# Reading the interface of a minibinder for a HicB family protein

The target is a HicB family protein, possibly a single domain of it: MKYKYIVYVDDNFHFQDETERYRVGEFDSCDEALTVCKEIVDEYFERLEKGKSSFKELWDGYMLYGEDPFISTSDPECKFSAWDYAKERCMEFANQERPAD

The starting design is a 93-residue helical minibinder: NILEIYRLVRRARMDIIMSKDPKKEAEKQAEIMEKKFDELEKLLEKLAKTDEEAKEELKQLRLQRRRFRQFIQMVKFNKEFRERLKKFREALQ

Predicted starting complex, target first:
């Protein structure tokens, strides 16, 4: 194997004093690790209905109740931002507030 | 496997967060998840005697179990937290 890809999660629950992240697993490729990270973020959205909430409501909820996965690796080409991914998902679920033109 | 437990924990938390009665839902989900934690923990304890990967998985399972119990306690005994859940649910449903 050329590189290791370990997925960890920092939780977003601000009411907890727990600082310990949890280890999801070790993967053989960036693509496997990316898939796992995206699945973790996507689970926040599974019960949400598209078009019902504003972006701000969705994002604030993710920041309170979502999980923040990341990939620990020495592969410089393997990058993932849970916040960027979650923002894109929030935009997909947000109601249409910009018809104005 | 441990990946499935992570998924079940995340689903249980969201079911509680989105529930009209989070305290009652927390009691239900705690009962369900404790059985699943017990089953996997017993299996991993046996495997961890000779398997380094199982030792790591057991450590992570126990961490998840502790965190889940902390979440359940927050829902059951913290009124301010339950009020925040109500506002969140009303905003998104």
């Amino acid at each position: 194997m050329k590189y290791k890809y370990i997925v960890y999660v920092d939780d977003n629950f601000h009411f907890q004093d727990e600082t310990e992240r949890y280890r999801v697993g070790e993967f053989d490729s960036c693509d496997e690790a990316l898939t796992v990270c995206k699945e973790i973020v996507d689970e926040y959205f599974e019960r949400l209905e598209k078009g019902k909430s504003s972006f701000k409501e969705l994002w604030d909820g993710y920041m309170l109740y979502g999980e923040d996965p990341f990939i620990s690796t020495s592969d410089p080409e393997c990058k993932f931002s849970a916040w960027d991914y979650a923002k894109e998902r929030c935009m997909e679920f947000a109601n249409q507030e910009r018809p104005a033109d | 496997n441990i990946l499935e437990i992570y998924r079940l924990v995340r689903r249980a938390r969201m079911d509680i967060i989105m529930s009209k009665d989070p305290k009652k839902e927390a009691e239900k989900q705690a009962e369900i998840m404790e059985k699943k934690f017990d089953e996997l923990e017993k299996l991993l304890e046996k495997l961890a005697k000779t398997d380094e990967e199982a030792k790591e998985e057991l450590k992570q399972l126990r961490l998840q179990r502790r965190r889940f119990r902390q979440f359940i306690q927050m829902v059951k005994f913290n009124k301010e937290f339950r009020e925040r859940l109500k506002k969140f649910r009303e905003a998104l449903q």

The site combines strand and loop residues (target D11, F13, F15, E20, Y22, V24 and E67) with a helical surface (target E43, Y44, R47, L48 and Y65). Binder helix 1 spans both regions, helix 3 lies over the strands and loops, and helix 4 reaches around target Y65 and L48. All structures and binding effects here are computed rather than measured, so they may be mistaken.

Mutations always refer to the binder. Each variant is compared with its parent, the best design up to that point.

## Around target Y22 and E67

The first variant combines R13F and R67Y, and predicted affinity decreases. In the parent, both arginines form salt bridges with target E67, and R67 also pairs with target D11. The variant cannot be placed reliably on the target. Aromatic rings supply no positive charge, so leaving those acids unpartnered is a plausible cause. The parent stays.

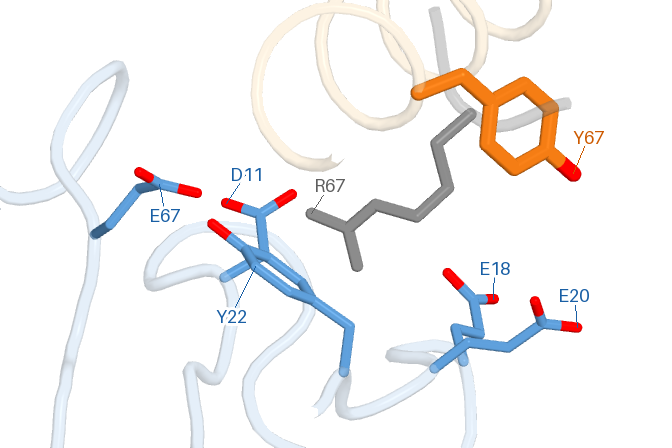
R67Y near target D11, E20, Y22 and E67, with the old side chain in gray, the new one in orange and target residues in blue. In every panel, a dashed line is a polar contact in that particular model; a bond that most other predictions lack is treated as absent in the text.

Y6V with F81W is predicted to weaken binding greatly. Binder Y6 lies against target Y22 and V24 and hydrogen-bonds to the backbone of target R23, while binder F81 meets target F15 and Y65. Valine lacks tyrosine's reach and hydroxyl, and tryptophan may be too bulky, but with no dependable pose neither explanation can be checked. Both are dropped.

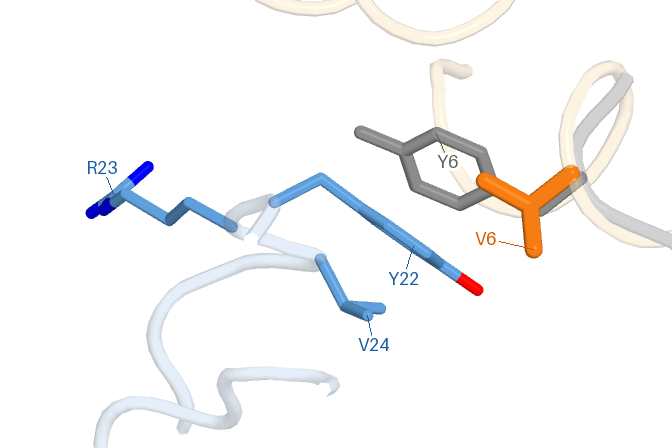
Y6V beside target Y22, R23 and V24.

The modelled interface deteriorates sharply with R10K and Q64R, which are also discarded. Binder R10 runs along target I40, E43 and E67, forming a salt bridge with E43, and binder Q64 rests on target Y22. The variant's placement is uncertain. Lysine keeps the charge but lacks arginine's flat, multi-donor tip, which may matter, though Q64R could equally be responsible.

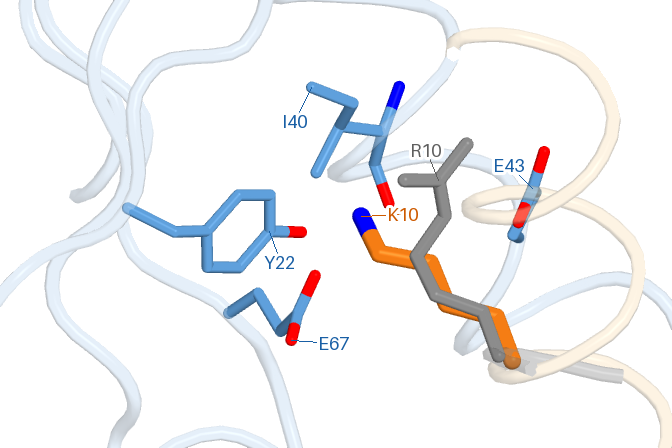
R10K near target Y22, I40, E43 and E67, with the variant superimposed on the parent's pose.

## The hydrophobic patches under helices 3 and 4

F71V with L92V is computed to be strongly favorable, and this variant becomes the parent. Binder V71 still touches target F13 and F15. Binder V92 keeps target L48, gives up target L58 and gains a backbone-to-backbone hydrogen bond with target E49. Salt bridges shift on helix 1 too: binder R7 gains target E39, and binder R11 moves from target E46 to E43, which binder R10 releases. Smaller side chains may let the binder seat better, but the credit cannot be divided between them.

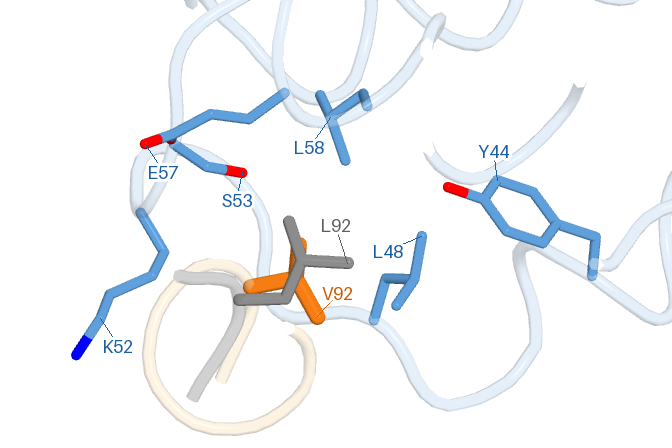
L92V among target Y44, L48, K52 and L58.

With F88L alone, predicted affinity decreases steeply, so phenylalanine stays. Its ring spans target Y44, G61 and Y65, whereas leucine reaches only Y65. Glycine has no side chain, so it probably leaves a hollow between the tyrosines that a broad ring fills best.

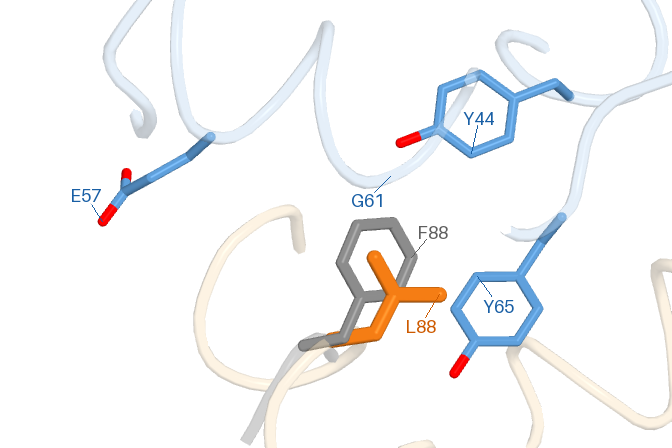
F88L facing target Y44, G61 and Y65.

Pairing E53K with F88L is also predicted to weaken binding, though less severely, and is not kept. Binder L88 again retains only target Y65. Binder position 53 has no lasting target contact with either charge, so the contacts don't explain the milder loss.

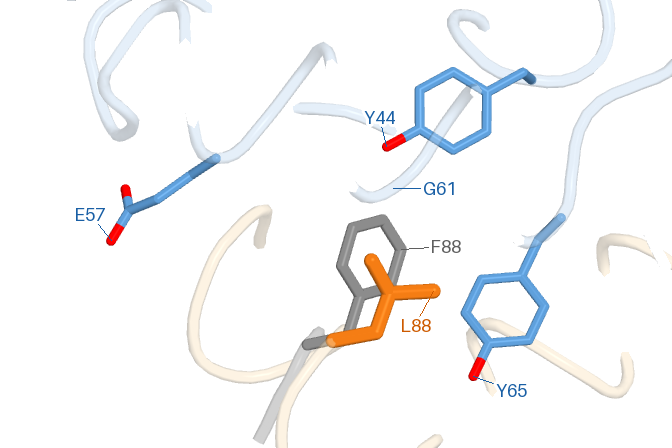
F88L, from the variant that includes E53K, near target Y44, G61 and Y65.

## The edges of the site

R7Y with L63F is computed to be highly unfavorable and yields no trustworthy binding arrangement. Tyrosine cannot reproduce binder R7's salt bridge with target E39, and phenylalanine may crowd target E20 and Y22, where binder L63 sits. Either could cause the loss, and the parent is unchanged.

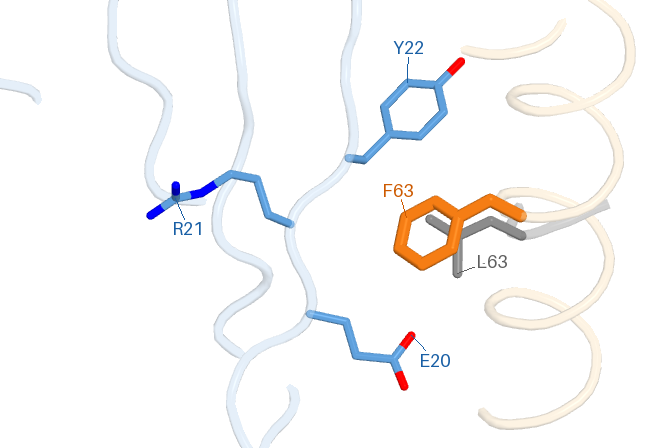
L63F beside target E20, R21 and Y22.

At the C-terminus, A91L and Q93W make the modelled interface deteriorate. Binder A91 only grazes target K52, S53 and E57. L91 makes a backbone hydrogen bond to target S53, and W93 keeps the one Q93 makes to target K52. The added bulk finds no new packing and may simply sit exposed, so neither mutation carries forward.

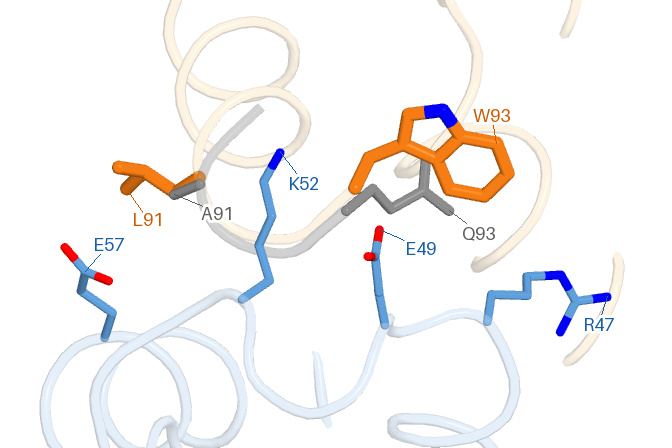
A91L and Q93W near target R47, E49, K52 and E57.

## The strand surface beneath helix 3

Q64A is predicted to weaken binding and is set aside. Glutamine lies against target Y22, and alanine is too short to maintain that contact. The salt bridges to target E43 also reshuffle, but the simplest inference is that covering the tyrosine is useful.

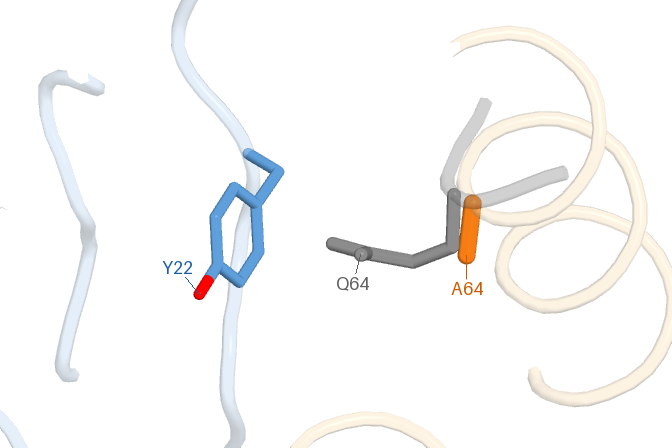
Q64A next to target Y22.

Predicted affinity decreases markedly with R13H and R67D, leaving the parent in place. Both parent arginines pair with target D11 and E67. Binder H13 holds no steady contact, and binder D67 touches only target H14. Histidine is mostly neutral and aspartate brings negative charge toward an acidic patch, so this loss again suggests that the patch needs cations.

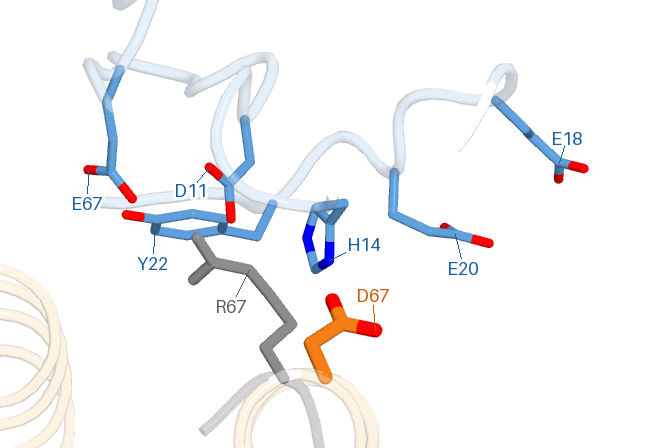
R67D near target D11, H14, E20, Y22 and E67.

L63I is predicted to strengthen binding and enters the parent. Isoleucine touches the same target residues as leucine, E20 and Y22. Nearby, binder R67 gains contact with target T19 and a hydrogen bond to the target E20 backbone, although contacts elsewhere are lost. Branching closer to the backbone may subtly adjust how helix 3 rests on the loop.

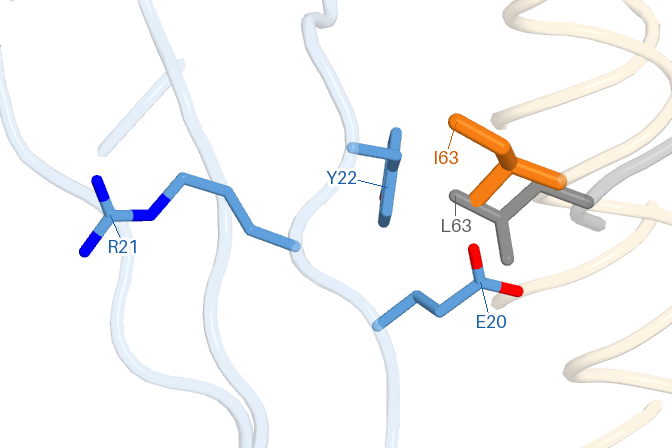
L63I beside target E20, R21 and Y22.

## Helix 1 and its surroundings

The modelled interface improves with M14Y and M18L, and both carry forward. Binder Y14 keeps methionine's contacts with target E43 and Y44 and adds target R47. Binder L18 keeps target R47 and adds target L48, while binder R10 regains its salt bridge with target E43. A ring and a branched aliphatic side chain plausibly suit the nonpolar stem of that arginine and the neighboring leucine, though neither mutation is tested alone.

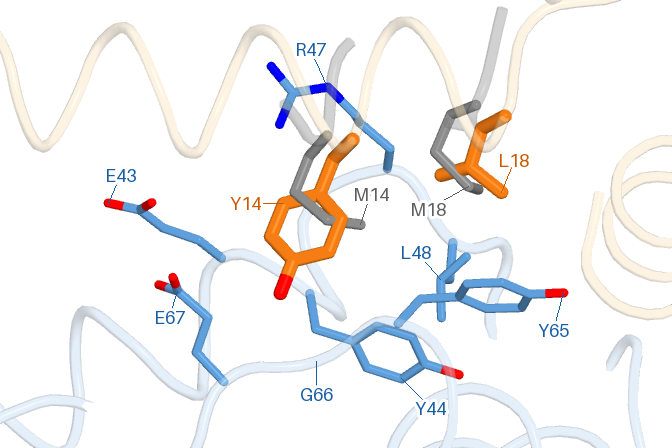
M14Y and M18L against target E43, Y44, R47 and L48.

I5M with S19A leaves predicted affinity essentially unchanged, and the parent is retained. Neither position contacts the target consistently before or after, which fits the neutral result.

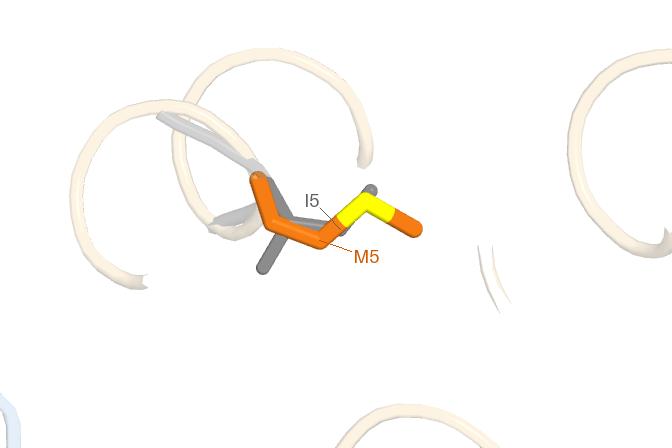
I5M, with no target residue close enough to be drawn.

L3R with Y14M is computed to be about neutral and is not adopted. Binder R3 keeps leucine's contact with target V24 and adds target F27. Binder M14 holds target Y44 and R47 but loses target E43. The effects may cancel, or both positions may be tolerant, so tyrosine at 14 is not shown to be essential.

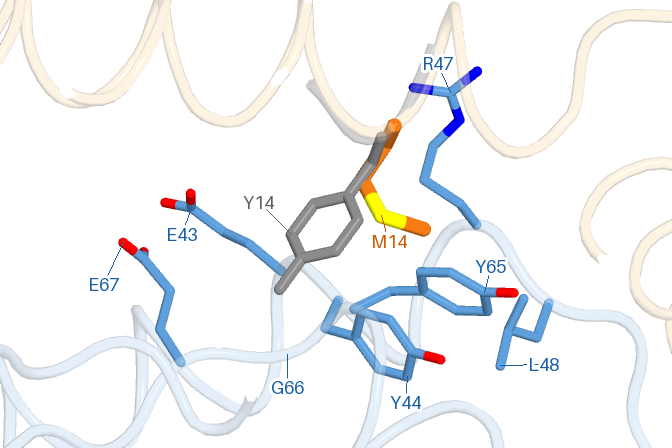
Y14M near target E43, Y44, R47 and L48.

## The acidic center and target L48

R67K with V92Q is predicted to weaken binding substantially, and both are rejected. Lysine keeps the salt bridge with target D11 and the hydrogen bond to the target E20 backbone, but loses target E67 and Y22. Binder Q92 still touches target L48, now with a polar side chain. Arginine's ability to bridge acids while lying against a ring probably matters, although the glutamine may share the cost.

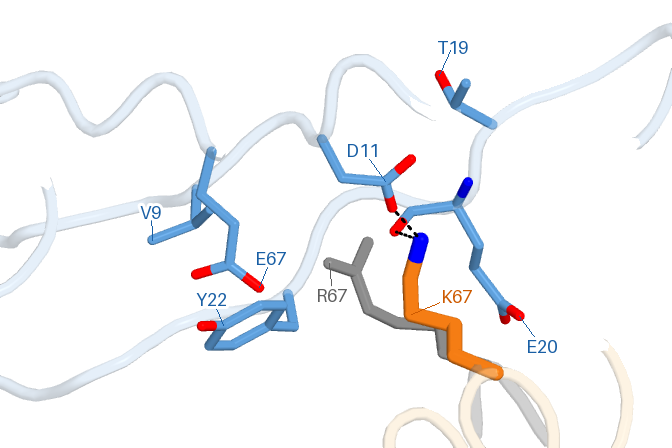
R67K among target D11, E20, Y22 and E67.

For R10D, the modelled interface deteriorates severely, so arginine remains. Binder R10 hydrogen-bonds to target Y22, lies along target I40, E43 and E67, and forms a salt bridge with E43. Aspartate loses all of this and sits close to the like-charged target E67. Lost reach and repulsion probably both contribute.

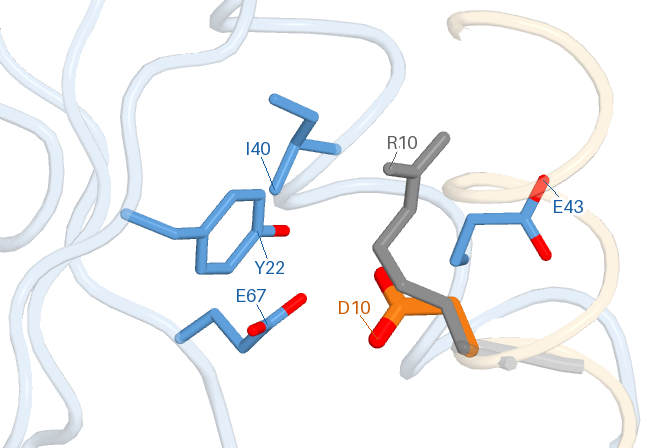
R10D near target Y22, I40, E43 and E67.

## What this target wants

The best design carries M14Y, M18L, L63I, F71V and L92V. It has a confidently modelled interface and is predicted to bind much more strongly than the start: NILEIYRLVRRARYDIILSKDPKKEAEKQAEIMEKKFDELEKLLEKLAKTDEEAKEELKQLRIQRRRFRQVIQMVKFNKEFRERLKKFREAVQ

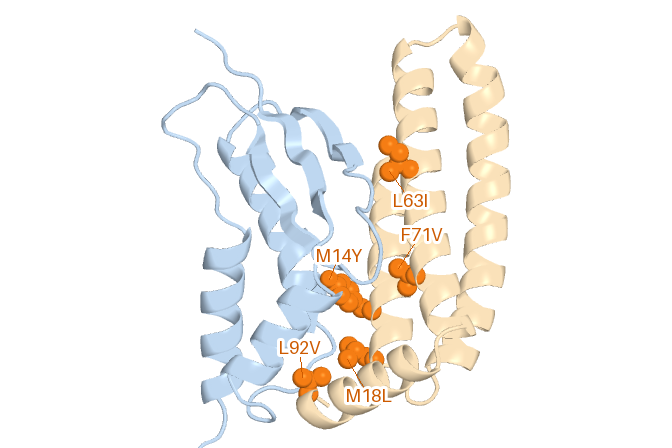
The final complex, with the target in pale blue, the binder in pale orange and side chains that differ from the start as orange spheres.

The predictions favor arginines at binder positions 10, 13 and 67, facing target D11, E43 and E67. They also favor phenylalanine at binder 88, over target Y44, G61 and Y65. Single mutations support R10 and F88 directly, while the evidence for R13 and R67 comes from pairs.

Around that core, the models prefer isoleucine at binder 63 near target E20, and a side chain at binder 64 long enough to cover target Y22, such as glutamine. Valines at binder 71 and 92 are favored together, as are Y14 and L18 around target R47 and L48. Binder Y6, R7 and F81 look worth keeping, though each is changed only within a pair.

The predictions argue against acidic or neutral replacements for the central arginines, and against assuming that lysine can stand in for them. They also disfavor shrinking F88 or Q64, or adding hydrophobic bulk at the C-terminus.